User: How can a small helical protein grip a surface where oily side chains on strands and loops lie beside charged ones? The target is a Uma2 family endonuclease from Imperialibacter, possibly just one domain of it, and the binder has 63 residues.

Target sequence: MAATLLKFPERIRFSDDELLEICLANKELRIERDVKGNLIIDSLAGCRTSRFGLKILAQLGNWAEKNSSLGIAFSNGGFILPDGSMKAAPATWVSLEKWSQISGEQKNKFAPITPEFVVEFKSPSDSIPAMKKKMEEWIANGVQLGWLIDPELKKAFIYKPSQPVKEVDSFDFFLDGENVLPGFRLDLSKLI

Starting binder: DDDEEFAQSLQTAAIIARLARNAPGRIKEVFREAFRELIDEYRDDEGRFDELRAMYRRMLARS

Folding the sequences together gives this model.
């Protein structure tokens, strides 16, 4: 099912705490906030999409544990971005440098930071243009490395600041974490 | 087409009603306003307008 955009009059915005309260009261929904303060509402992922998420997180999680001095990986954590939006992605990673800058209380809420790394993947209900726009928004808000993975087309798209998007046309390859995730390589063949 | 758009509006209305049910004070009032704005989009389509209004009244009765 396509996500639902819930619009509000321009003068009406939920605070970050109100947004968290809404999300906690509706755990069966995936809720994001766009730059205009509107809510983007989706259902939980289907089993196939959920399985892809687990396979990505298993690889990222294993690397992150071995490199725990560098940063922390998250599944579907909510981040308050500089443009005022709130986004979550199936897999993200935040450096300890950034994570240490926020209070312990903020760590229990939506974190007011941009992850250095994000992975998005397309479910059957998602449009490729909408997902590419979301990736551009992640990069514009300060993400340093982003992957958009399309399991149906067996393609991946690599986003970096100030660079053209690189396409990978086969799952016979690894995606490289480069300088952002040193030594991390995601084995795309294991996602099939 | 108009039928797909209305089906999407009904889904949106159902989501708003769920969110409003679980929300306190100000948050509930904001969701109720959003529902009323959705109804108003159909002000020139009496049948669909009345259907959404019936959903709204049901939402208020559950509150």
């Amino acid at each position: 099912m396509a996500a639902t955009l819930l619009k509000f009059p321009e003068r009406i915005r939920f605070s970050d705490d109100e947004l968290l309260e809404i999300c906690l009261a509706n755990k069966e929904l995936r809720i994001e906030r766009d730059v205009k303060g509107n809510l983007i509402i989706d259902s939980l992922a289907g089993c196939r999409t959920s399985r892809f998420g687990l396979k990505i997180l298993a690889q990222l999680g294993n690397w992150a544990e071995k490199n725990s001095s560098l940063g922390i990986a998250f599944s579907n954590g909510g981040f308050i971005l500089p443009d005022g939006s709130m986004k979550a992605a199936p897999a993200t990673w935040v450096s300890l440098e950034k994570w240490s800058q926020i209070s312990g209380e903020q760590k229990n809420k939506f974190a007011p930071i941009t992850p250095e790394f994000v992975v998005e993947f397309k479910s059957p209900s998602d449009s490729i243009p909408a997902m590419k726009k979301k990736m551009e928004e992640w990069i514009a808000n300060g993400v340093q490395l982003g992957w958009l993975i399309d399991p149906e087309l067996k393609k991946a798209f690599i986003y970096k600041p100030s660079q053209p998007v690189k396409e990978v046309d086969s799952f016979d390859f690894f995606l490289d974490g480069e300088n952002v995730l040193p030594g991390f390589r995601l084995d795309l063949s294991k996602l099939i | 087409d108009d039928d797909e758009e209305f089906a999407q509006s009904l889904q949106t209305a159902a989501i708003i009603a769920r969110l409003a049910r679980n929300a306190p004070g100000r948050i509930k009032e904001v969701f109720r306003e959003a529902f009323r704005e959705l109804i108003d989009e159909y002000r020139d389509d009496e049948g669909r307008f009345d259907e959404l209004r019936a959903m709204y009244r049901r939402m208020l009765a559950r509150s």

Model: It has to cover the nonpolar groups without stranding charges away from water. In the starting model, binder helix 1 lies against the target's T4, L6 and I41, while helix 2 covers the target's F8, I12, F14 and I22. The target's E18 and E28 each pair with a binder arginine. All structures and effects here come from computation, and none from experiment. Each round is compared with the reference, the best design up to that point.

User: What does I15V/I16F do to the starting binder?

Model: The pair is predicted to strengthen binding, and it becomes the reference. Both positions are in helix 1. I15 touches the target's T4 and I41, whereas the smaller V15 touches L6 and I41. F16 keeps the isoleucine's contact with target L6 and also reaches F8. An aromatic ring plausibly covers this nonpolar stretch more fully, but the two substitutions arrive together, so neither can take the credit.

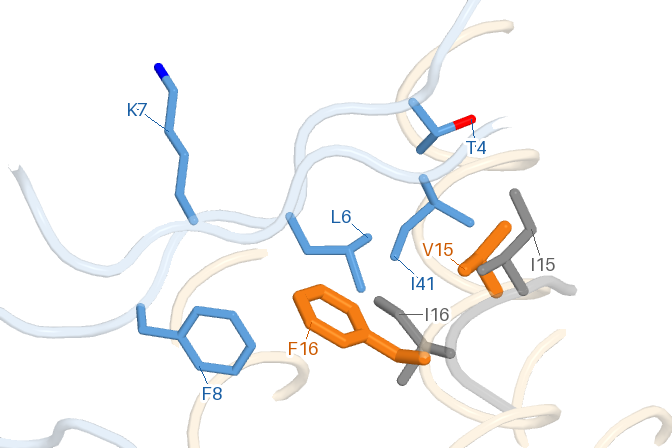
I15V/I16F beside target T4, L6, K7, F8 and I41, with old side chains gray, new ones orange and target residues blue. Only one of the repeated predictions is pictured each time, with dashes for its possible hydrogen bonds; the text goes by what most predictions agree on, which may be fewer bonds.

User: And the charge reversal R58E?

Model: Predicted binding is essentially unchanged, so the reference stays. Position 58 is in helix 3, where neither arginine nor glutamate makes a lasting contact with the target.

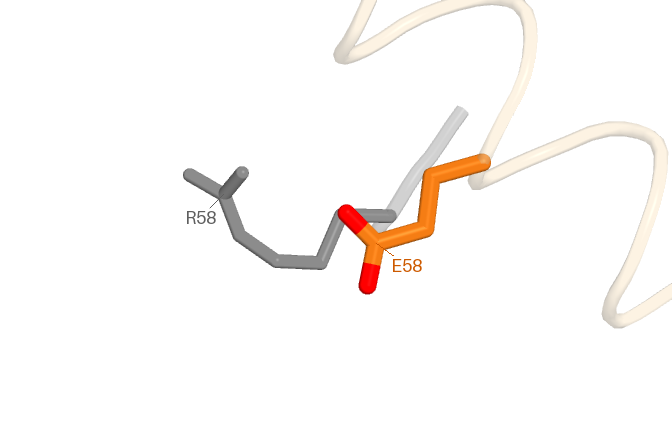
R58E, with the old binder laid onto the new pose and no target residue near enough to draw.

User: How does R26D/A34W fare?

Model: It is strongly disfavored by the calculation and is dropped. In the reference, R26 of helix 2 forms a salt bridge with target E18 and a hydrogen bond to the backbone of target R13, while A34 rests on target F8. The variant cannot be placed reliably, so its contacts are unknown. Aspartate could repel E18, and tryptophan could crowd F8; either or both may be responsible.

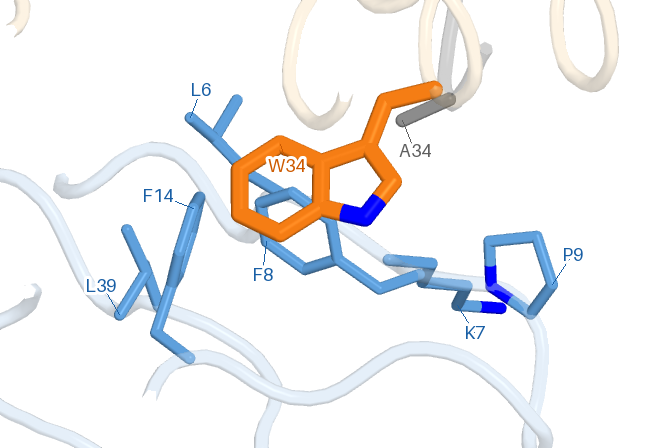
A34W near target L6, K7, F8, P9, F14 and L39, with the variant laid onto the earlier design's pose.

User: What about V30Q?

Model: The calculation shows no clear preference, and valine stays. From helix 2, V30 touches the target's F8, I12 and F14. Q30 retains the last two, perhaps through the nonpolar stem of its side chain. Elsewhere, binder R26 loses its backbone hydrogen bond and binder V15 gains contact with target T4, to little net effect.

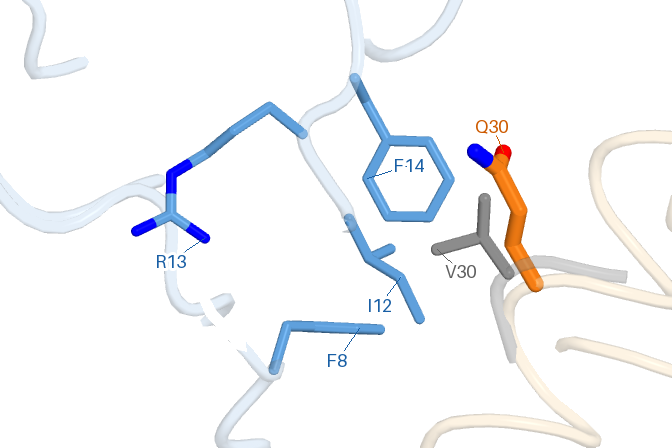
V30Q with target F8, I12, R13 and F14.

User: What happens with R18L/A34F?

Model: Together they are predicted to diminish binding sharply, and neither is kept. R18 in helix 1 forms a salt bridge with target E28 and lies against L29, whereas leucine only grazes target N26. F34 extends alanine's contact with target F8 to P9 and I12, but binder L-shaped coverage of the site changes elsewhere: F31 loses target F8, V15 loses I41, and Q11 loses a hydrogen bond to T4. Despite some new helix 1 contacts, the ring may be prying the binder out of position. The lost salt bridge could also contribute.

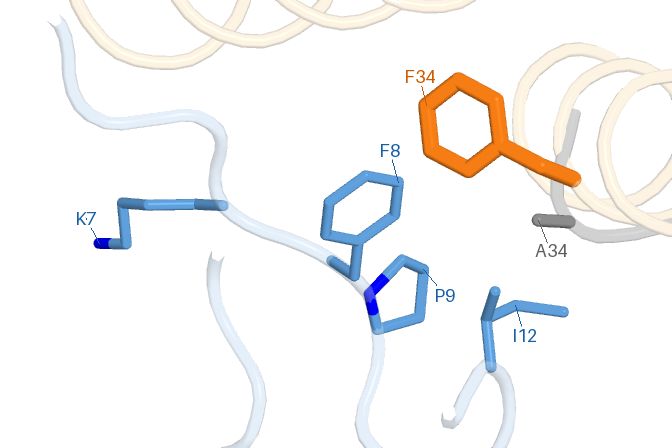
A34F among target K7, F8, P9 and I12, with the old binder laid onto the new pose.

User: What is the effect of F31L?

Model: It is predicted to boost binding, and L31 joins V15 and F16 in the reference. F31 in helix 2 touches the target's F8, F14, I22 and L39, while leucine touches only F8 and F14. Meanwhile, binder T12 gains target L6 and binder V15 gains T4. One reading is that a smaller nonpolar side chain lets helix 1 settle more comfortably, so that overall fit matters more than the reach of one residue.

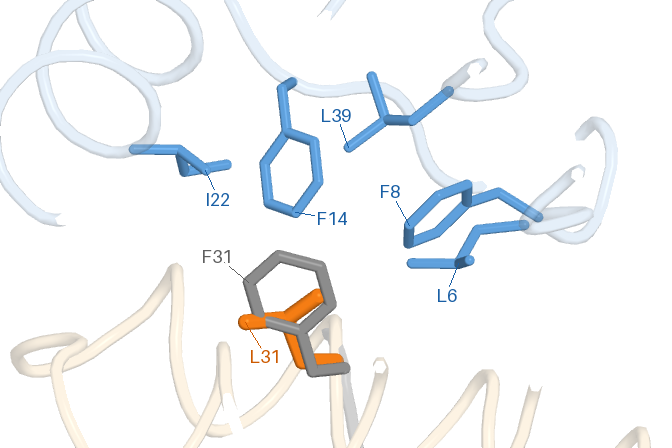
F31L with target L6, F8, F14, I22 and L39.

User: How about F16Y/I27P?

Model: This pair is predicted to weaken binding and is set aside. Y16 preserves the contacts with target L6 and F8 and adds a hydrogen bond to the backbone of K7. P27, near the start of helix 2, still meets the target's F14, E18 and I22 but loses isoleucine's contact with E21. Proline offers less surface and constrains the backbone, which may explain the decline, although the tyrosine cannot be judged separately.

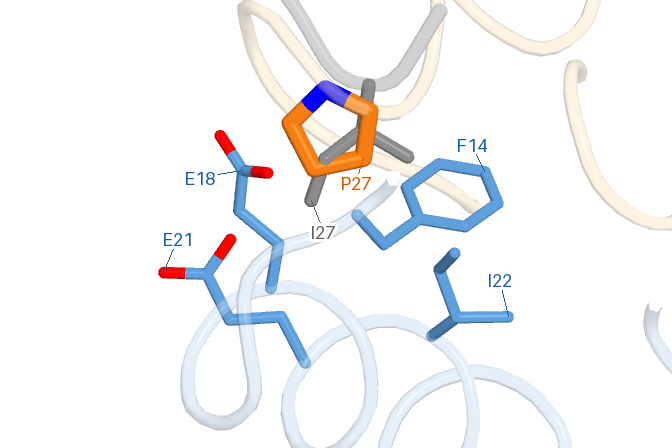
I27P with target F14, E18, E21 and I22.

User: And L31Y?

Model: The calculation disfavors it heavily, so leucine remains. L31 sits against the target's F8 and F14, but with tyrosine no dependable binding arrangement emerges. Phenylalanine is accommodated here, if less well than leucine, which points to the hydroxyl as the likely trouble. It adds length and would bring a polar group into an oily pocket.

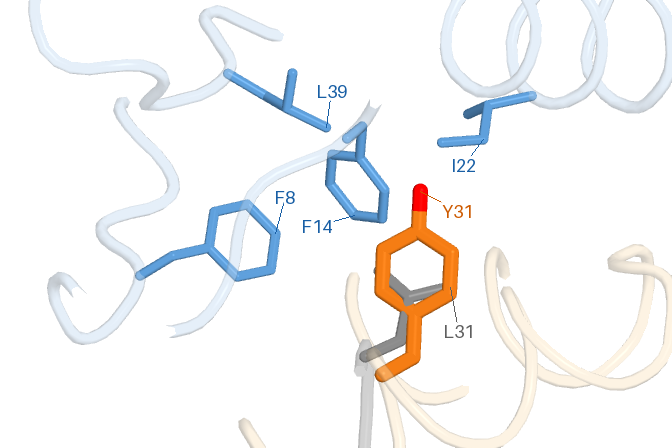
L31Y with target F8, F14, I22 and L39.

User: What does R58E do now that the reference carries L31?

Model: Again it leaves predicted binding about where it was, and it is not adopted. Neither side chain engages the target from helix 3, consistent with a position outside the interface.

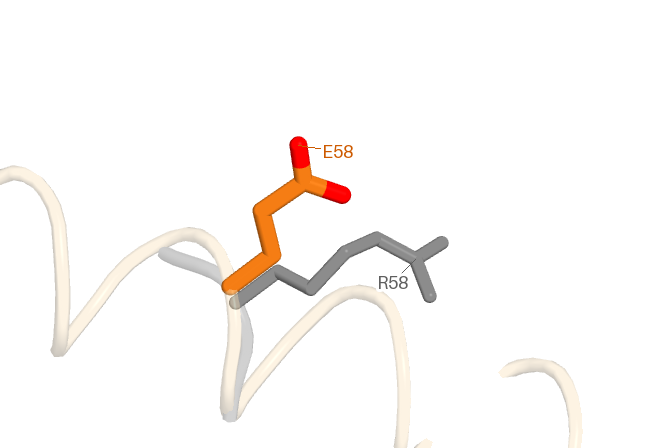
R58E, with no target residue close enough to be drawn.

User: What comes of A34D?

Model: A large loss of binding is predicted, and the reference stands. Alanine's methyl group lies against target F8, whereas the aspartate variant yields no trustworthy model of the complex. A carboxylate here would probably have to shed water beside an aromatic ring, with little to compensate for that cost.

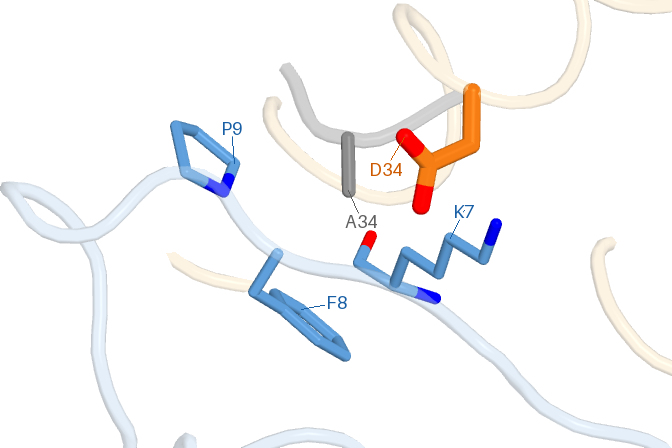
A34D beside target K7, F8 and P9.

User: And A34G, at the same position?

Model: Glycine is favored by the calculation and enters the reference. Where alanine rests on target F8, G34 only brushes K7 and F8. Binder E33 gains contact with target P9, while binder T12 loses L6 and binder E37 loses a salt bridge with target R11. Glycine usually destabilizes a helix, but removing the methyl may let helix 2 fit the target's loop better. Tight space would also be consistent with the results for aspartate and for the pairs containing tryptophan or phenylalanine.

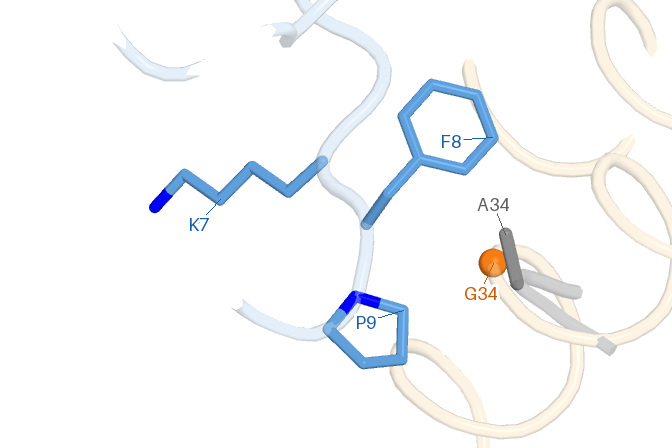
A34G beside target K7, F8 and P9.

User: What does E29R/V30Q give?

Model: It is about neutral for predicted binding and is not carried forward. Position 29 in helix 2 has no persistent target contact with either charge. Q30 again keeps target I12 and F14 while giving up F8. Binder R26 once more loses its backbone hydrogen bond, and binder N22 gains a hydrogen bond to target N26. These and other shifts in packing appear to balance out.

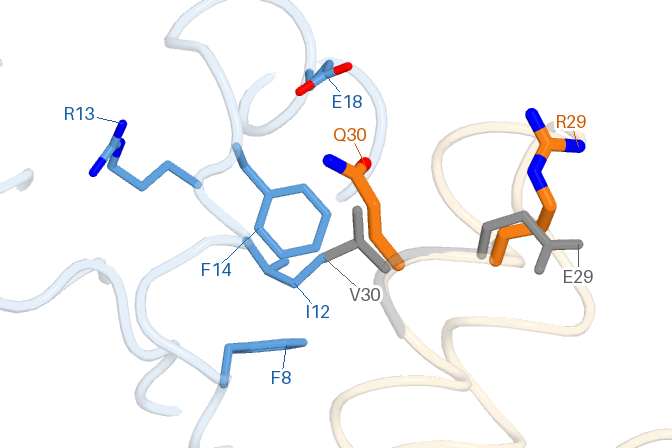
E29R/V30Q with target F8, I12, R13, F14 and E18.

User: What about E33D?

Model: The calculation rates it much like the reference, which keeps glutamate. E33 in helix 2 lies against the target's P9 and I12, and the shorter aspartate reaches only P9. Its contact with I12 therefore seems dispensable.

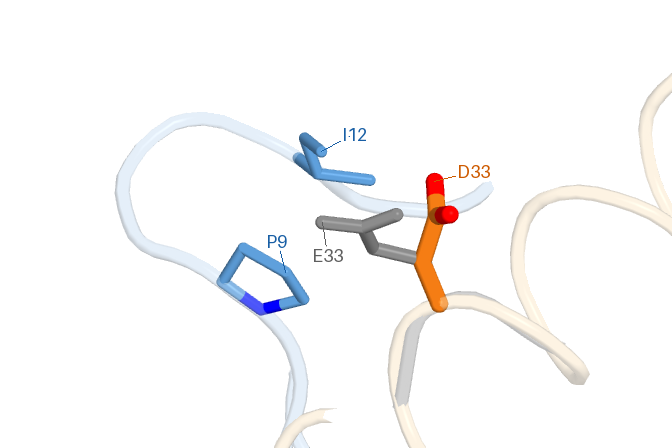
E33D with target P9 and I12.

User: How does N22F turn out?

Model: It is predicted to weaken binding greatly and is discarded. N22, at the end of helix 1, hydrogen bonds to target N26 and the backbone of A25 in the starting design, but it has no stable target contact in the current reference. Neither does F22, so the contacts do not explain this result.

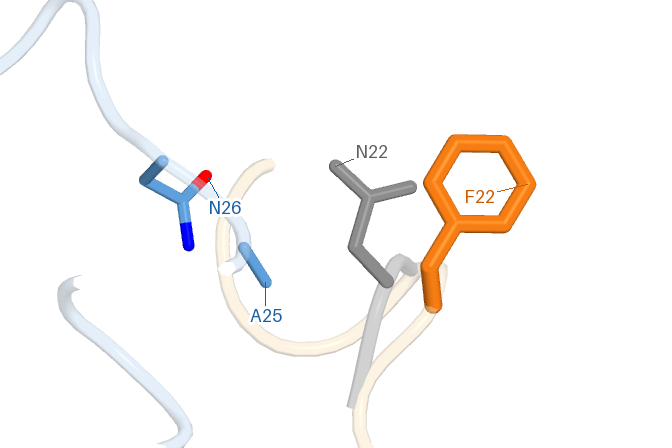
N22F near target A25 and N26.

User: And R18Q?

Model: Predicted binding holds roughly steady, and arginine stays. The salt bridge from R18 to target E28 gives way to a hydrogen bond from glutamine to the same residue. A neutral donor apparently serves about as well, perhaps because water weakens exposed charge pairs. This suggests that losing the charge alone does not account for the R18L/A34F result, though leucine cannot hydrogen bond either.

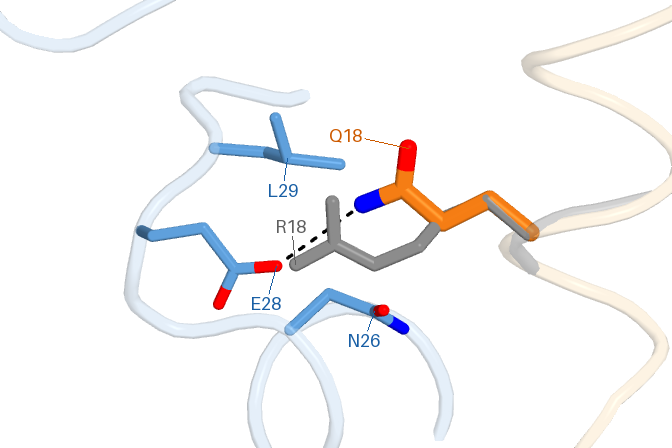
R18Q with target N26, E28 and L29.

User: What does E37T change?

Model: It makes no appreciable difference to predicted binding, and the reference is unaltered. E37, further along helix 2, leans on target P9, which threonine scarcely reaches. Neither this peripheral contact nor the negative charge seems to contribute much.

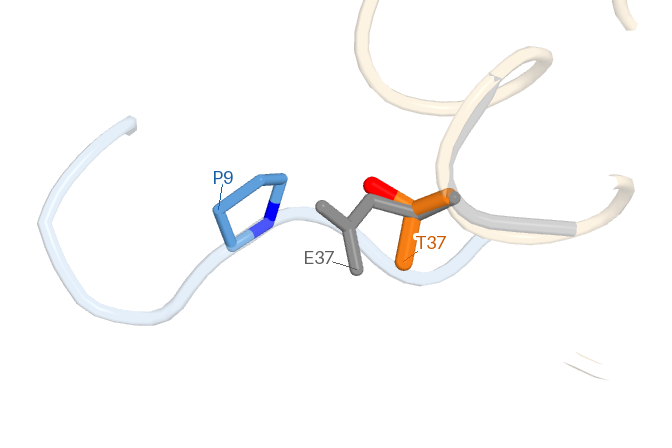
E37T beside target P9.

User: What is the outcome of R26K?

Model: Lysine is predicted to diminish binding severely, so arginine is retained. R26 lies against target E18, forms a salt bridge with it and donates a hydrogen bond to the backbone of target R13. K26 keeps the positive charge but sustains none of these contacts. Arginine's longer reach and flat, multi-donor guanidinium group probably provide a geometry that lysine cannot match. Since the Q30 variants lose the backbone bond at little cost, the pairing with E18 may be the more important part.

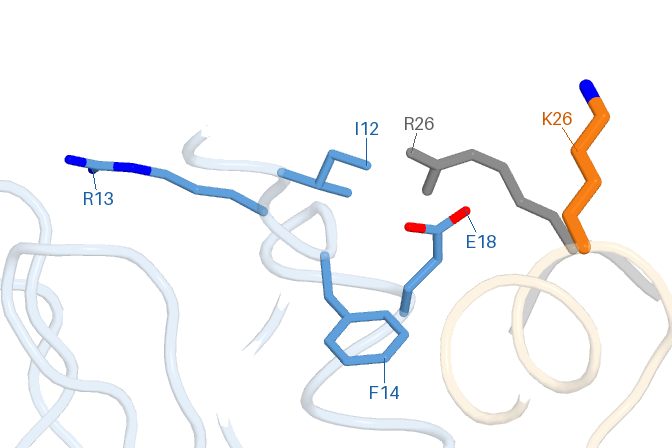
R26K with target I12, R13, F14 and E18.

User: Which design comes out best overall?

Model: The one carrying I15V/I16F/F31L/A34G. It is predicted to bind far better than the starting design, and its interface is modelled with confidence.

Final binder: DDDEEFAQSLQTAAVFARLARNAPGRIKEVLREGFRELIDEYRDDEGRFDELRAMYRRMLARS

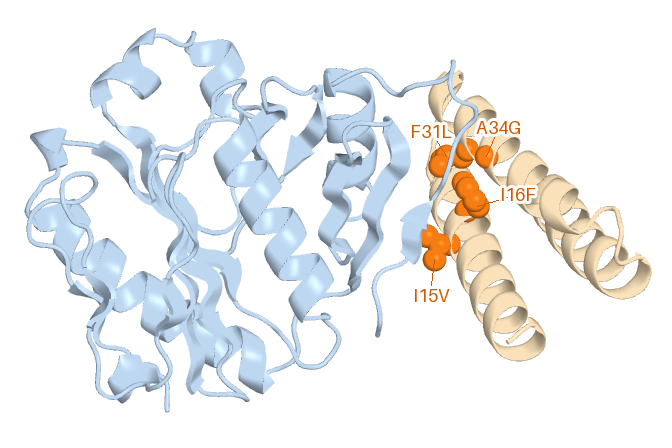
The final complex, with the target pale blue, the binder pale orange and side chains that differ from the start as orange spheres.

User: So what does this target want from a binder?

Model: The predictions favor a closely fitting nonpolar face with a well-placed arginine beside it. On helix 1, V15 and F16, favored as a pair, cover the target's T4, L6, F8 and I41. On helix 2, I27, V30 and L31 cover the patch around target F8, F14 and I22. Position 31 does best with leucine, position 34 with glycine, and position 26 with arginine directed at target E18.

There is more freedom elsewhere. Binder positions 18 and 30 accept glutamine, 33 and 37 accept shorter polar side chains, and the charge at 29 or 58 appears unimportant.

The calculations argue against tyrosine at 31, aspartate at 34, lysine at 26 and, for unclear reasons, phenylalanine at 22. Aromatic rings at 34, aspartate at 26, leucine at 18 and proline at 27 also look risky, although each appears only within a disfavored pair.